The target is a nicotinamidase-related amidase from Maricaulis. Its site combines a helix rich in charged residues and histidines, an arginine-bearing loop, and stretches near both ends of the chain.

Target sequence: MTRYLPTLVLLDCQRESLDPGEGEDDGSNVAVADRIRRLLTSARLSGWPVLHCQYQSNRPAINCGLTVPGAPIDGLRPLSREAVFIRTGLSAYSDPDFGRMVRHHAGPPCFLVGFSAPFSLMATMFDAVARGQQLTVIPEAVGGRAVGLRSASSVRDISFDLIDRLSSTMPLDEVVETWLRSPTAPTLKTIGIGR

The starting design is a helical minibinder of 78 residues: MSKEEILEAIKNGNAGKAELAIMEYAEENGLSTKEAAEEFIENLSDEEIEFMKEHEEEFTQMLAFLLFQGDGAEEDEE

This is the structural model for those sequences.
């Protein structure tokens, strides 16, 4: 029986995503980023594929990394072995390579974390539904954004009422208990390309 | 996508594009992703194998997925 590892998708884990917007700043996005860091560390140790989706309104030469304000949140920087999809549209699916990658990684869960619940994440979830693709959201690892007079956490909570009707969610504790188990990170040796 | 384009993606730090290129090649040619990855490995020169060792992290993650979690992996297990 083949071992099946889930995939972790980080959506817009960039410094600008920590900005709560105009409404009340309740600090919730900093706490979300901390939870994403812990999950990412565990996923990397477990050998999970990691996909990074990043938003850039201007598309400079990407090979040299992201510029401020598009820079990754500290501790959430992509590794060279991890996939990066860069887009100018709101939905991660506006990069057609992302949807193809999700299709190829289907089977085990594709867990979705990041920013922000009412905007990029919601647009991405609607596109996933339209395509018949399954993205499993981890609610504790998704940040909100203030809208009008409503705080980031309040907007996040109502966004999750919608997301629960669109697709599956899985609480972080269940993800840890069910999927973060006996990791073996691959090497050239384990794939038969060695000395 | 050709072998040369896949290797260039790795050189540019874009392991995800290389992985996707192999999976799309598999679909275009009626191969499993495992079969396509095996074909890619089989066609590497000694020089290209040394290049892979220089970029171990990028190649290892990509190839481990294609060989062991892709759509052909179950076909070869007993």
């Amino acid at each position: 029986m083949t071992r099946y590892l889930p995939t972790l998708v980080l959506l817009d884990c960039q410094r600008e995503s920590l900005d709560p917007g105009e409404g009340e700043d309740d600090g919730s996005n900093v706490a979300v980023a901390d939870r994403i860091r812990r999950l990412l560390t565990s996923a990397r140790l477990s050998g999970w594929p990691v996909l990074h989706c990043q938003y850039q309104s201007n598309r400079p030469a990407i090979n040299c990394g992201l510029t401020v304000p598009g820079a990754p949140i500290d501790g959430l920087r992509p590794l060279s072995r991890e996939a990066v999809f860069i887009r100018t549209g709101l939905s991660a699916y506006s990069d057609p390579d992302f949807g193809r990658m999700v299709r190829h990684h289907a089977g085990p869960p594709c867990f979705l974390v990041g920013f922000s619940a009412p905007f990029s994440l919601m647009a991405t979830m609607f596109d996933a539904v339209a395509r018949g693709q399954q993205l499993t959201v981890i609610p504790e690892a998704v940040g909100g954004r203030a809208v009008g007079l409503r705080s980031a956490s309040s907007v996040r909570d109502i966004s999750f009422d919608l997301i629960d009707r669109l697709s599956s969610t899985m609480p972080l504790d269940e993800v840890v208990e069910t999927w973060l188990r006996s990791p073996t990170a691959p090497t050239l040796k384990t794939i038969g390309i060695g000395r | 996508m050709s072998k040369e384009e896949i290797l260039e993606a790795i050189k540019n730090g874009n392991a995800g594009k290389a992985e996707l290129a192999i999976m799309e090649y598999a679909e275009e040619n009626g191969l499993s992703t495992k079969e396509a990855a095996e074909e890619f490995i089989e066609n590497l020169s000694d020089e290209e194998i040394e290049f892979m060792k220089e970029h171990e992290e990028e190649f290892t993650q990509m190839l481990a997925f294609l060989l062991f979690q892709g759509d052909g992996a179950e076909e070869d297990e007993e």

All structures and binding changes here come from computer prediction, and none is measured. Each step mutates the best binder so far, called the reference, and is compared with it.

Would the E57P, E58K variant bind more weakly than the reference, or more strongly? Binder E57 forms a salt bridge with target R81, while E58 touches that arginine and hydrogen-bonds to target S80. Far more weakly, the prediction says. No reliable bound arrangement emerges. Lysine may repel the arginine, and proline may disturb the binder's helix.

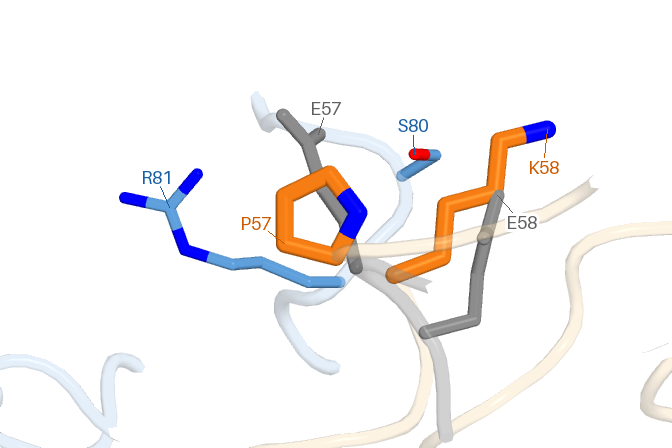
E57P and E58K overlaid on the reference pose near target S80 and R81, with old side chains gray, new ones orange and target residues blue. Each close-up shows one of several predicted models, with close polar atoms joined by dashes; the text follows the consensus of the predictions, so the two can differ.

Are E56R and Q61E bad news for binding? Binder E56 rests against target L188, and Q61 against target R81. Yes, predicted binding suffers. E61 keeps the arginine contact and hydrogen-bonds to target S80, but R56 finds no lasting partner. The binder shifts and its E19 leaves target M101 and H105, which may outweigh the new bond.

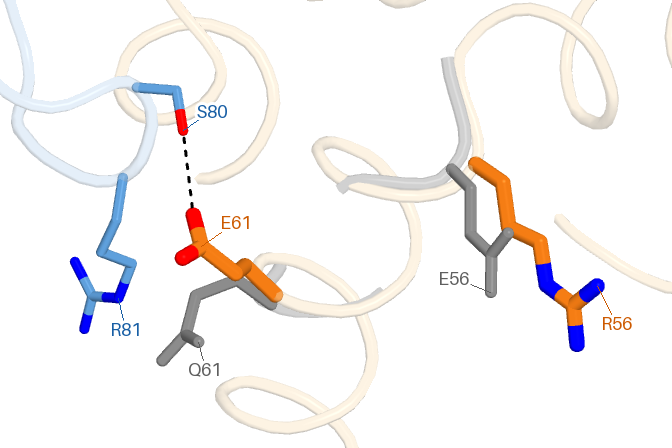
E56R and Q61E near target S80 and R81, with the reference overlaid on the variant's pose.

Could L20F and E74S weaken the interaction? Binder L20 lies against target D97 and R100, and E74 hydrogen-bonds to target Y4. Yes, they are predicted to weaken it greatly. The binder cannot be placed with confidence. A phenyl ring may fit poorly against the target helix, and serine may be too short to reach the tyrosine.

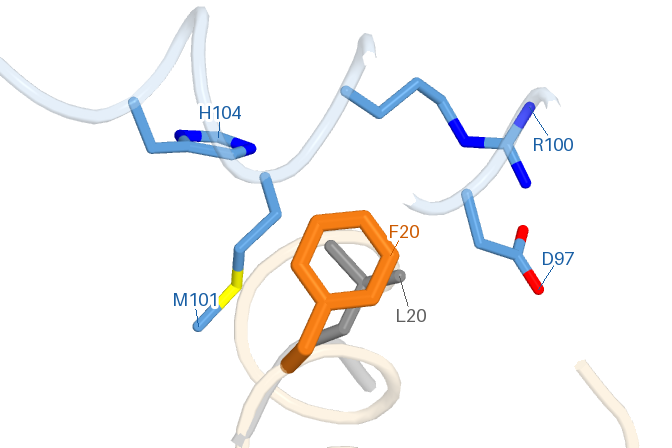
L20F beside target D97, R100, M101 and H104.

What verdict would you give L20Q, E27D and L63I? Binder L20 meets target D97 and R100, E27 pairs with target R103 and touches H104, and L63 contacts target I191. Unfavourable; computed binding falls sharply. Without a trustworthy pose, the cause is uncertain: added polarity, a shorter acid or altered branching could each spoil the fit.

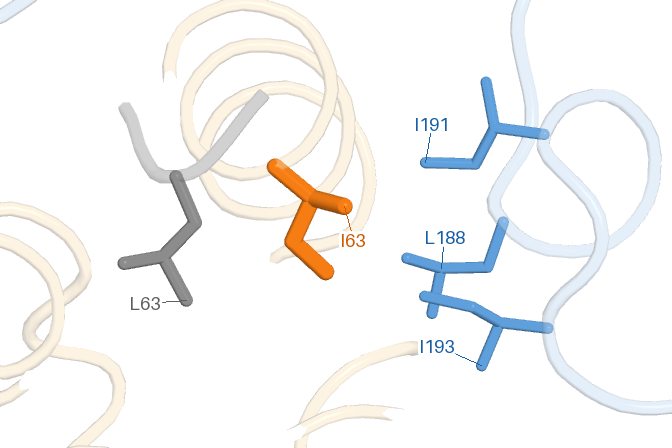
L63I among target L188, I191 and I193.

In which direction do G16I and E77V shift affinity? Binder G16 grazes target A83 and M101, and E77 touches target M1. Downward; predicted affinity drops steeply. No dependable complex results. Glycine lets a helix approach a surface closely, so isoleucine may simply lack room.

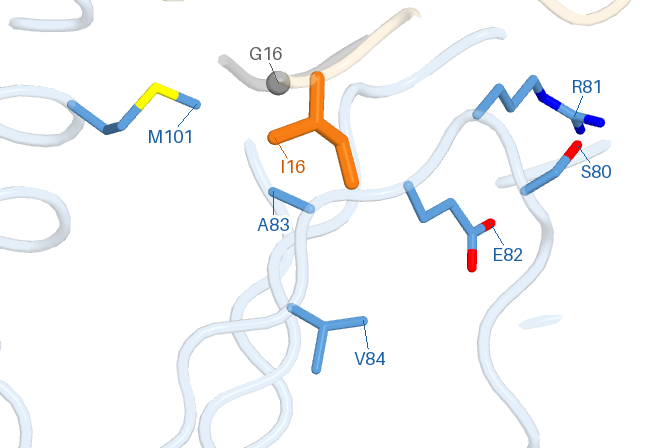
G16I near target S80 through V84 and M101.

You need a binder at least as good as the reference: does E27L with E74A clear that bar? Binder E27 forms a salt bridge with target R103, and E74 bonds to target Y4. No, it is predicted to fall far short. Its placement is unresolved, perhaps because neither nonpolar replacement can make those polar links.

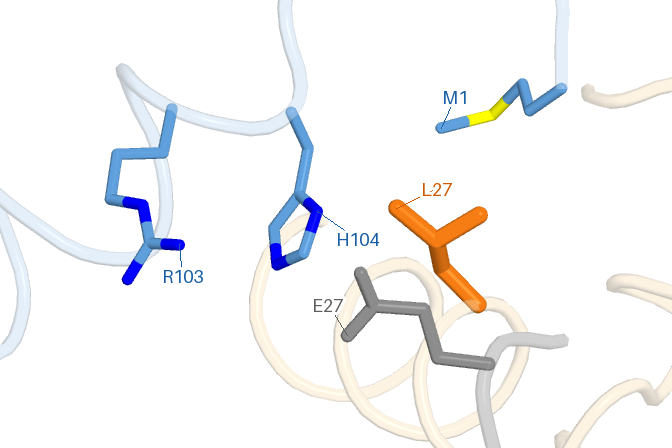
E27L with target M1, R103 and H104.

Would A15V with Q69N make binding weaker or stronger? Binder A15 touches target R81, while Q69 lies against target L5 and hydrogen-bonds to its backbone. Stronger, by prediction, and this variant becomes the reference. V15 spreads across target R81, E82 and A83, and N69 bonds to the backbone of both target Y4 and L5. Fuller packing, a better-placed amide or both could explain the gain.

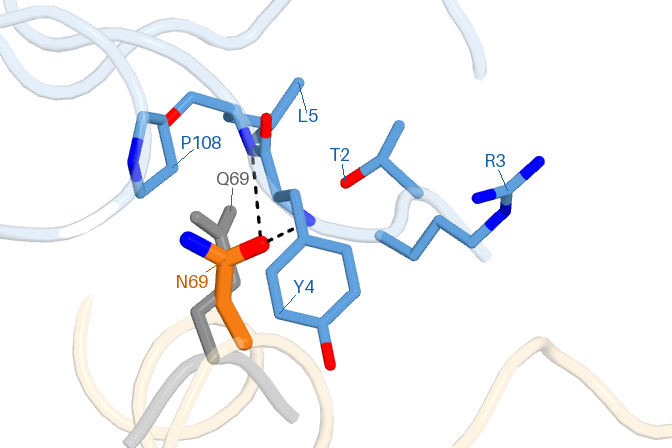
Q69N beside target T2 through L5 and P108.

Do M52L and F59K spell trouble? Binder M52 nestles against target L188 and I193, and F59 brushes target I191. Yes, modelled binding suffers badly. The binder adopts a different pose, in which neither new residue holds a target contact. Lysine may disrupt a hydrophobic cluster, and leucine may lack methionine's reach.

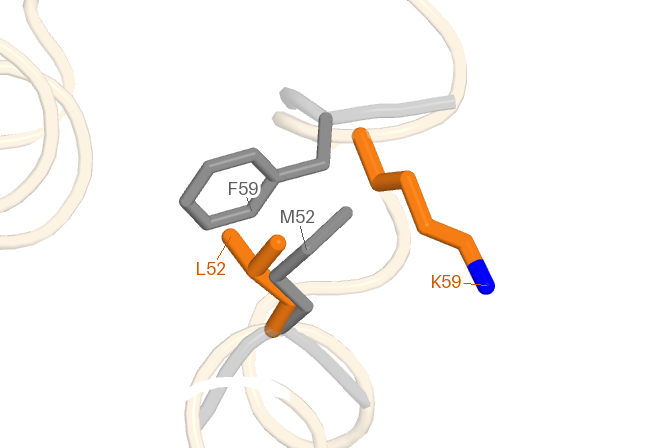
M52L and F59K, with the reference overlaid on the variant's pose and no target residue close enough to draw.

Could F65G, L67E and A73E loosen the interaction? Binder F65 contacts target P49 and H105, L67 meets target I191, and A73 skims target Y4. Yes, a large loss is predicted. None of the replacements engages the target steadily, and the binder shifts, losing its E19 contacts. Stripping away hydrophobic side chains probably contributes, and glycine may also soften the helix.

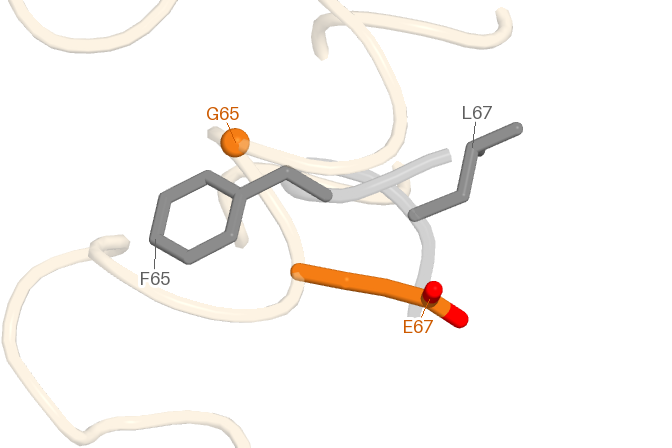
F65G and L67E, with the reference overlaid on the variant's pose and no target residue within drawing range.

How would you judge M23L, E24D and Q61F? In the reference, binder M23 touches target H104, E24 pairs with target R100, and Q61 hydrogen-bonds to target R81 and the W48 backbone. Favourably; predicted binding goes up, and all three are carried forward. L23 and D24 preserve their predecessors' contacts, while F61 settles against target G47, R81 and P186. Aromatic packing may suit this spot better than hydrogen bonding, though the ring's contribution is not isolated.

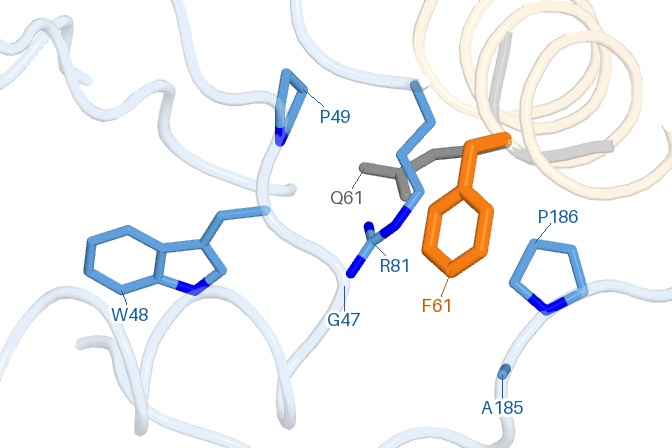
Q61F amid target G47, W48, P49, R81 and P186.

Which way do E19V and T60W move affinity? Binder E19 touches target M101 and hydrogen-bonds to H105, and T60 lies along target P186, T187 and L188. Downward, by a wide computed margin. W60 reaches target L5, I191 and the G47 backbone, but the pose shifts and V19 retains only the methionine contact. Losing the histidine bond or accommodating tryptophan may cost more than the new contacts repay.

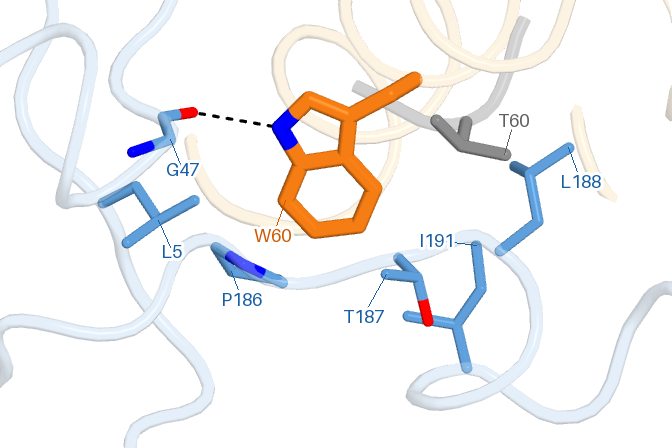
T60W with target L5, G47, P186 through L188 and I191.

Does L20I with A64R at least match the reference? Binder L20 contacts target D97, R100 and M101, and A64 sits against target P186. No, its predicted binding is far lower. I20 loses target R100, while R64 adds target M1 and a bond to the G47 backbone. Binder L67 also parts from target I191. Both sites may depend on a close fit that these shapes upset.

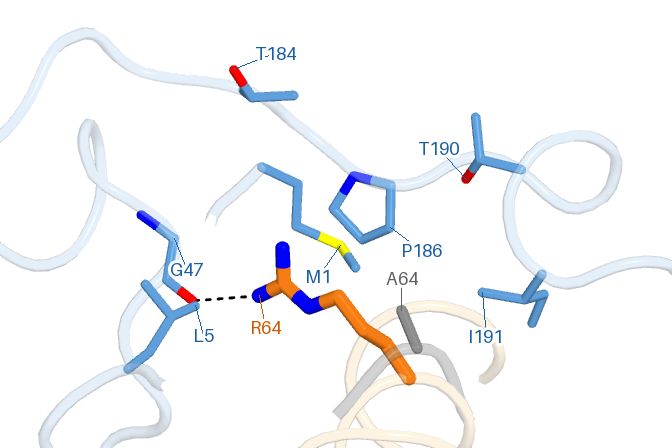
A64R near target M1, G47, P186 and I191.

Would the F65I, N69W variant hold the target less tightly or more? Binder F65 touches target P49 and H105, and N69 bonds to the target backbone at Y4 and L5. Less tightly, in the prediction. I65 keeps both partners, and W69 contacts target L5, P49, H105 and P108 but gives up the Y4 bond. That bond or the phenyl ring may matter, though the contacts do not clearly explain the decline.

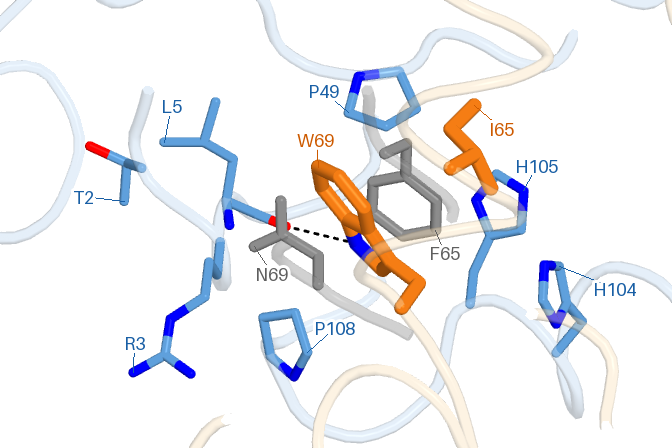
F65I and N69W beside target L5, P49, H104, H105 and P108.

Is E19I with E56D bad news? Binder E19 engages target M101 and H105, and E56 leans on target L188. Yes, expected binding suffers heavily. The methionine and leucine contacts survive, but the histidine bond disappears and the binder shifts. As with valine, a nonpolar residue at binder position 19 may remove a polar anchor, although neither is tested alone.

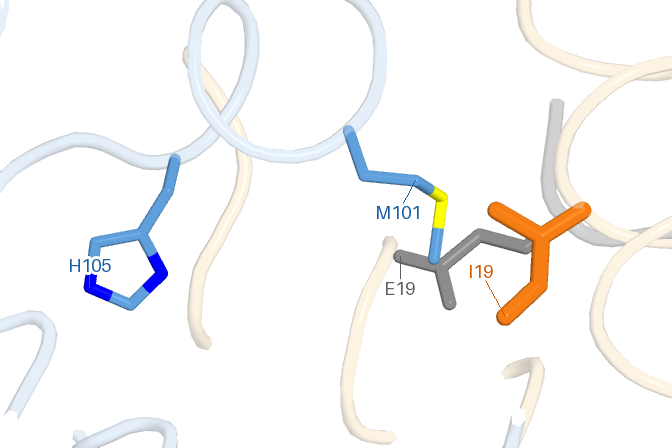
E19I next to target M101 and H105.

Could G70L and E77M weaken the interaction? Neither original binder residue has a steady target partner in the reference. Unlikely; they are predicted to strengthen it, and both are kept. L70 only brushes target H104 and H105, and M77 makes no lasting contact. The contacts explain little, though replacing glycine with leucine may stabilize the binder's helix.

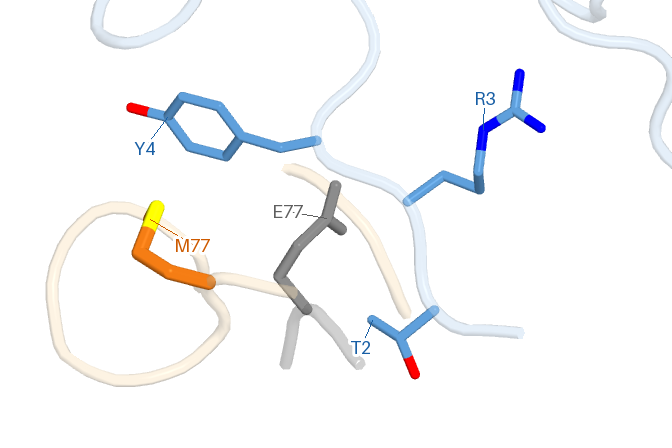
E77M with target T2, R3 and Y4.

What is your verdict on I41L, D46L and F68H? Binder I41 touches target I193, D46 has no regular partner, and F68 grazes target T2, R3 and T190. Unfavourable; predicted binding drops greatly. L41 keeps its contact, L46 gains none, and H68 meets target H104 and H105. The pose shifts, separating binder E27 from target R103 and binder M52 from target I193, which may account for the loss.

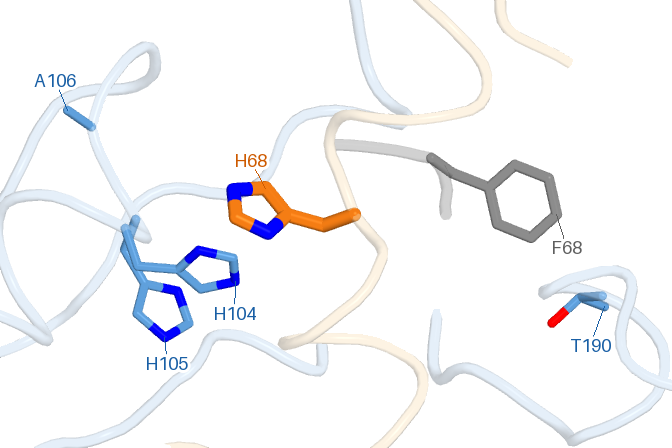
F68H near target H104, H105, A106 and T190.

The best design carries A15V, M23L, E24D, Q61F, Q69N, G70L and E77M, and is predicted to bind far better than the start.

Its sequence: MSKEEILEAIKNGNVGKAELAILDYAEENGLSTKEAAEEFIENLSDEEIEFMKEHEEEFTFMLAFLLFNLDGAEEDME

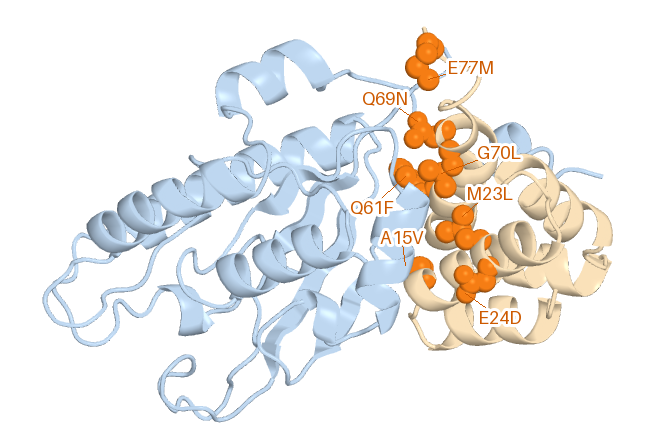
The whole final complex, with the target pale blue, the binder pale orange and side chains that differ from the start as orange spheres.

Because mutations always come in groups, preferences at single positions are inferences. Against the target helix, the predictions favor acids around a leucine patch: binder E19 bonds to target H105, binder D24 and E27 pair with target R100 and R103, and binder L20 and L23 supply the packing. Around target R81, they favor a small hydrophobic residue at binder position 15, an aromatic ring at 61, and glutamates at 57 and 58.

Along the target's tail, from P186 to I193, they favor a largely nonpolar face built from binder I41, I49, M52, T60, L63, A64 and L67. Binder F65 covers target P49 and H105, and the short amide of binder N69 holds the target backbone at Y4 and L5. The predictions argue against adding bulk at binder positions 16, 60 or 64, replacing L20, making 19 or 27 nonpolar, or putting charges into the hydrophobic face. New contacts alone are a poor guide, since several variants gain them and still lose predicted affinity.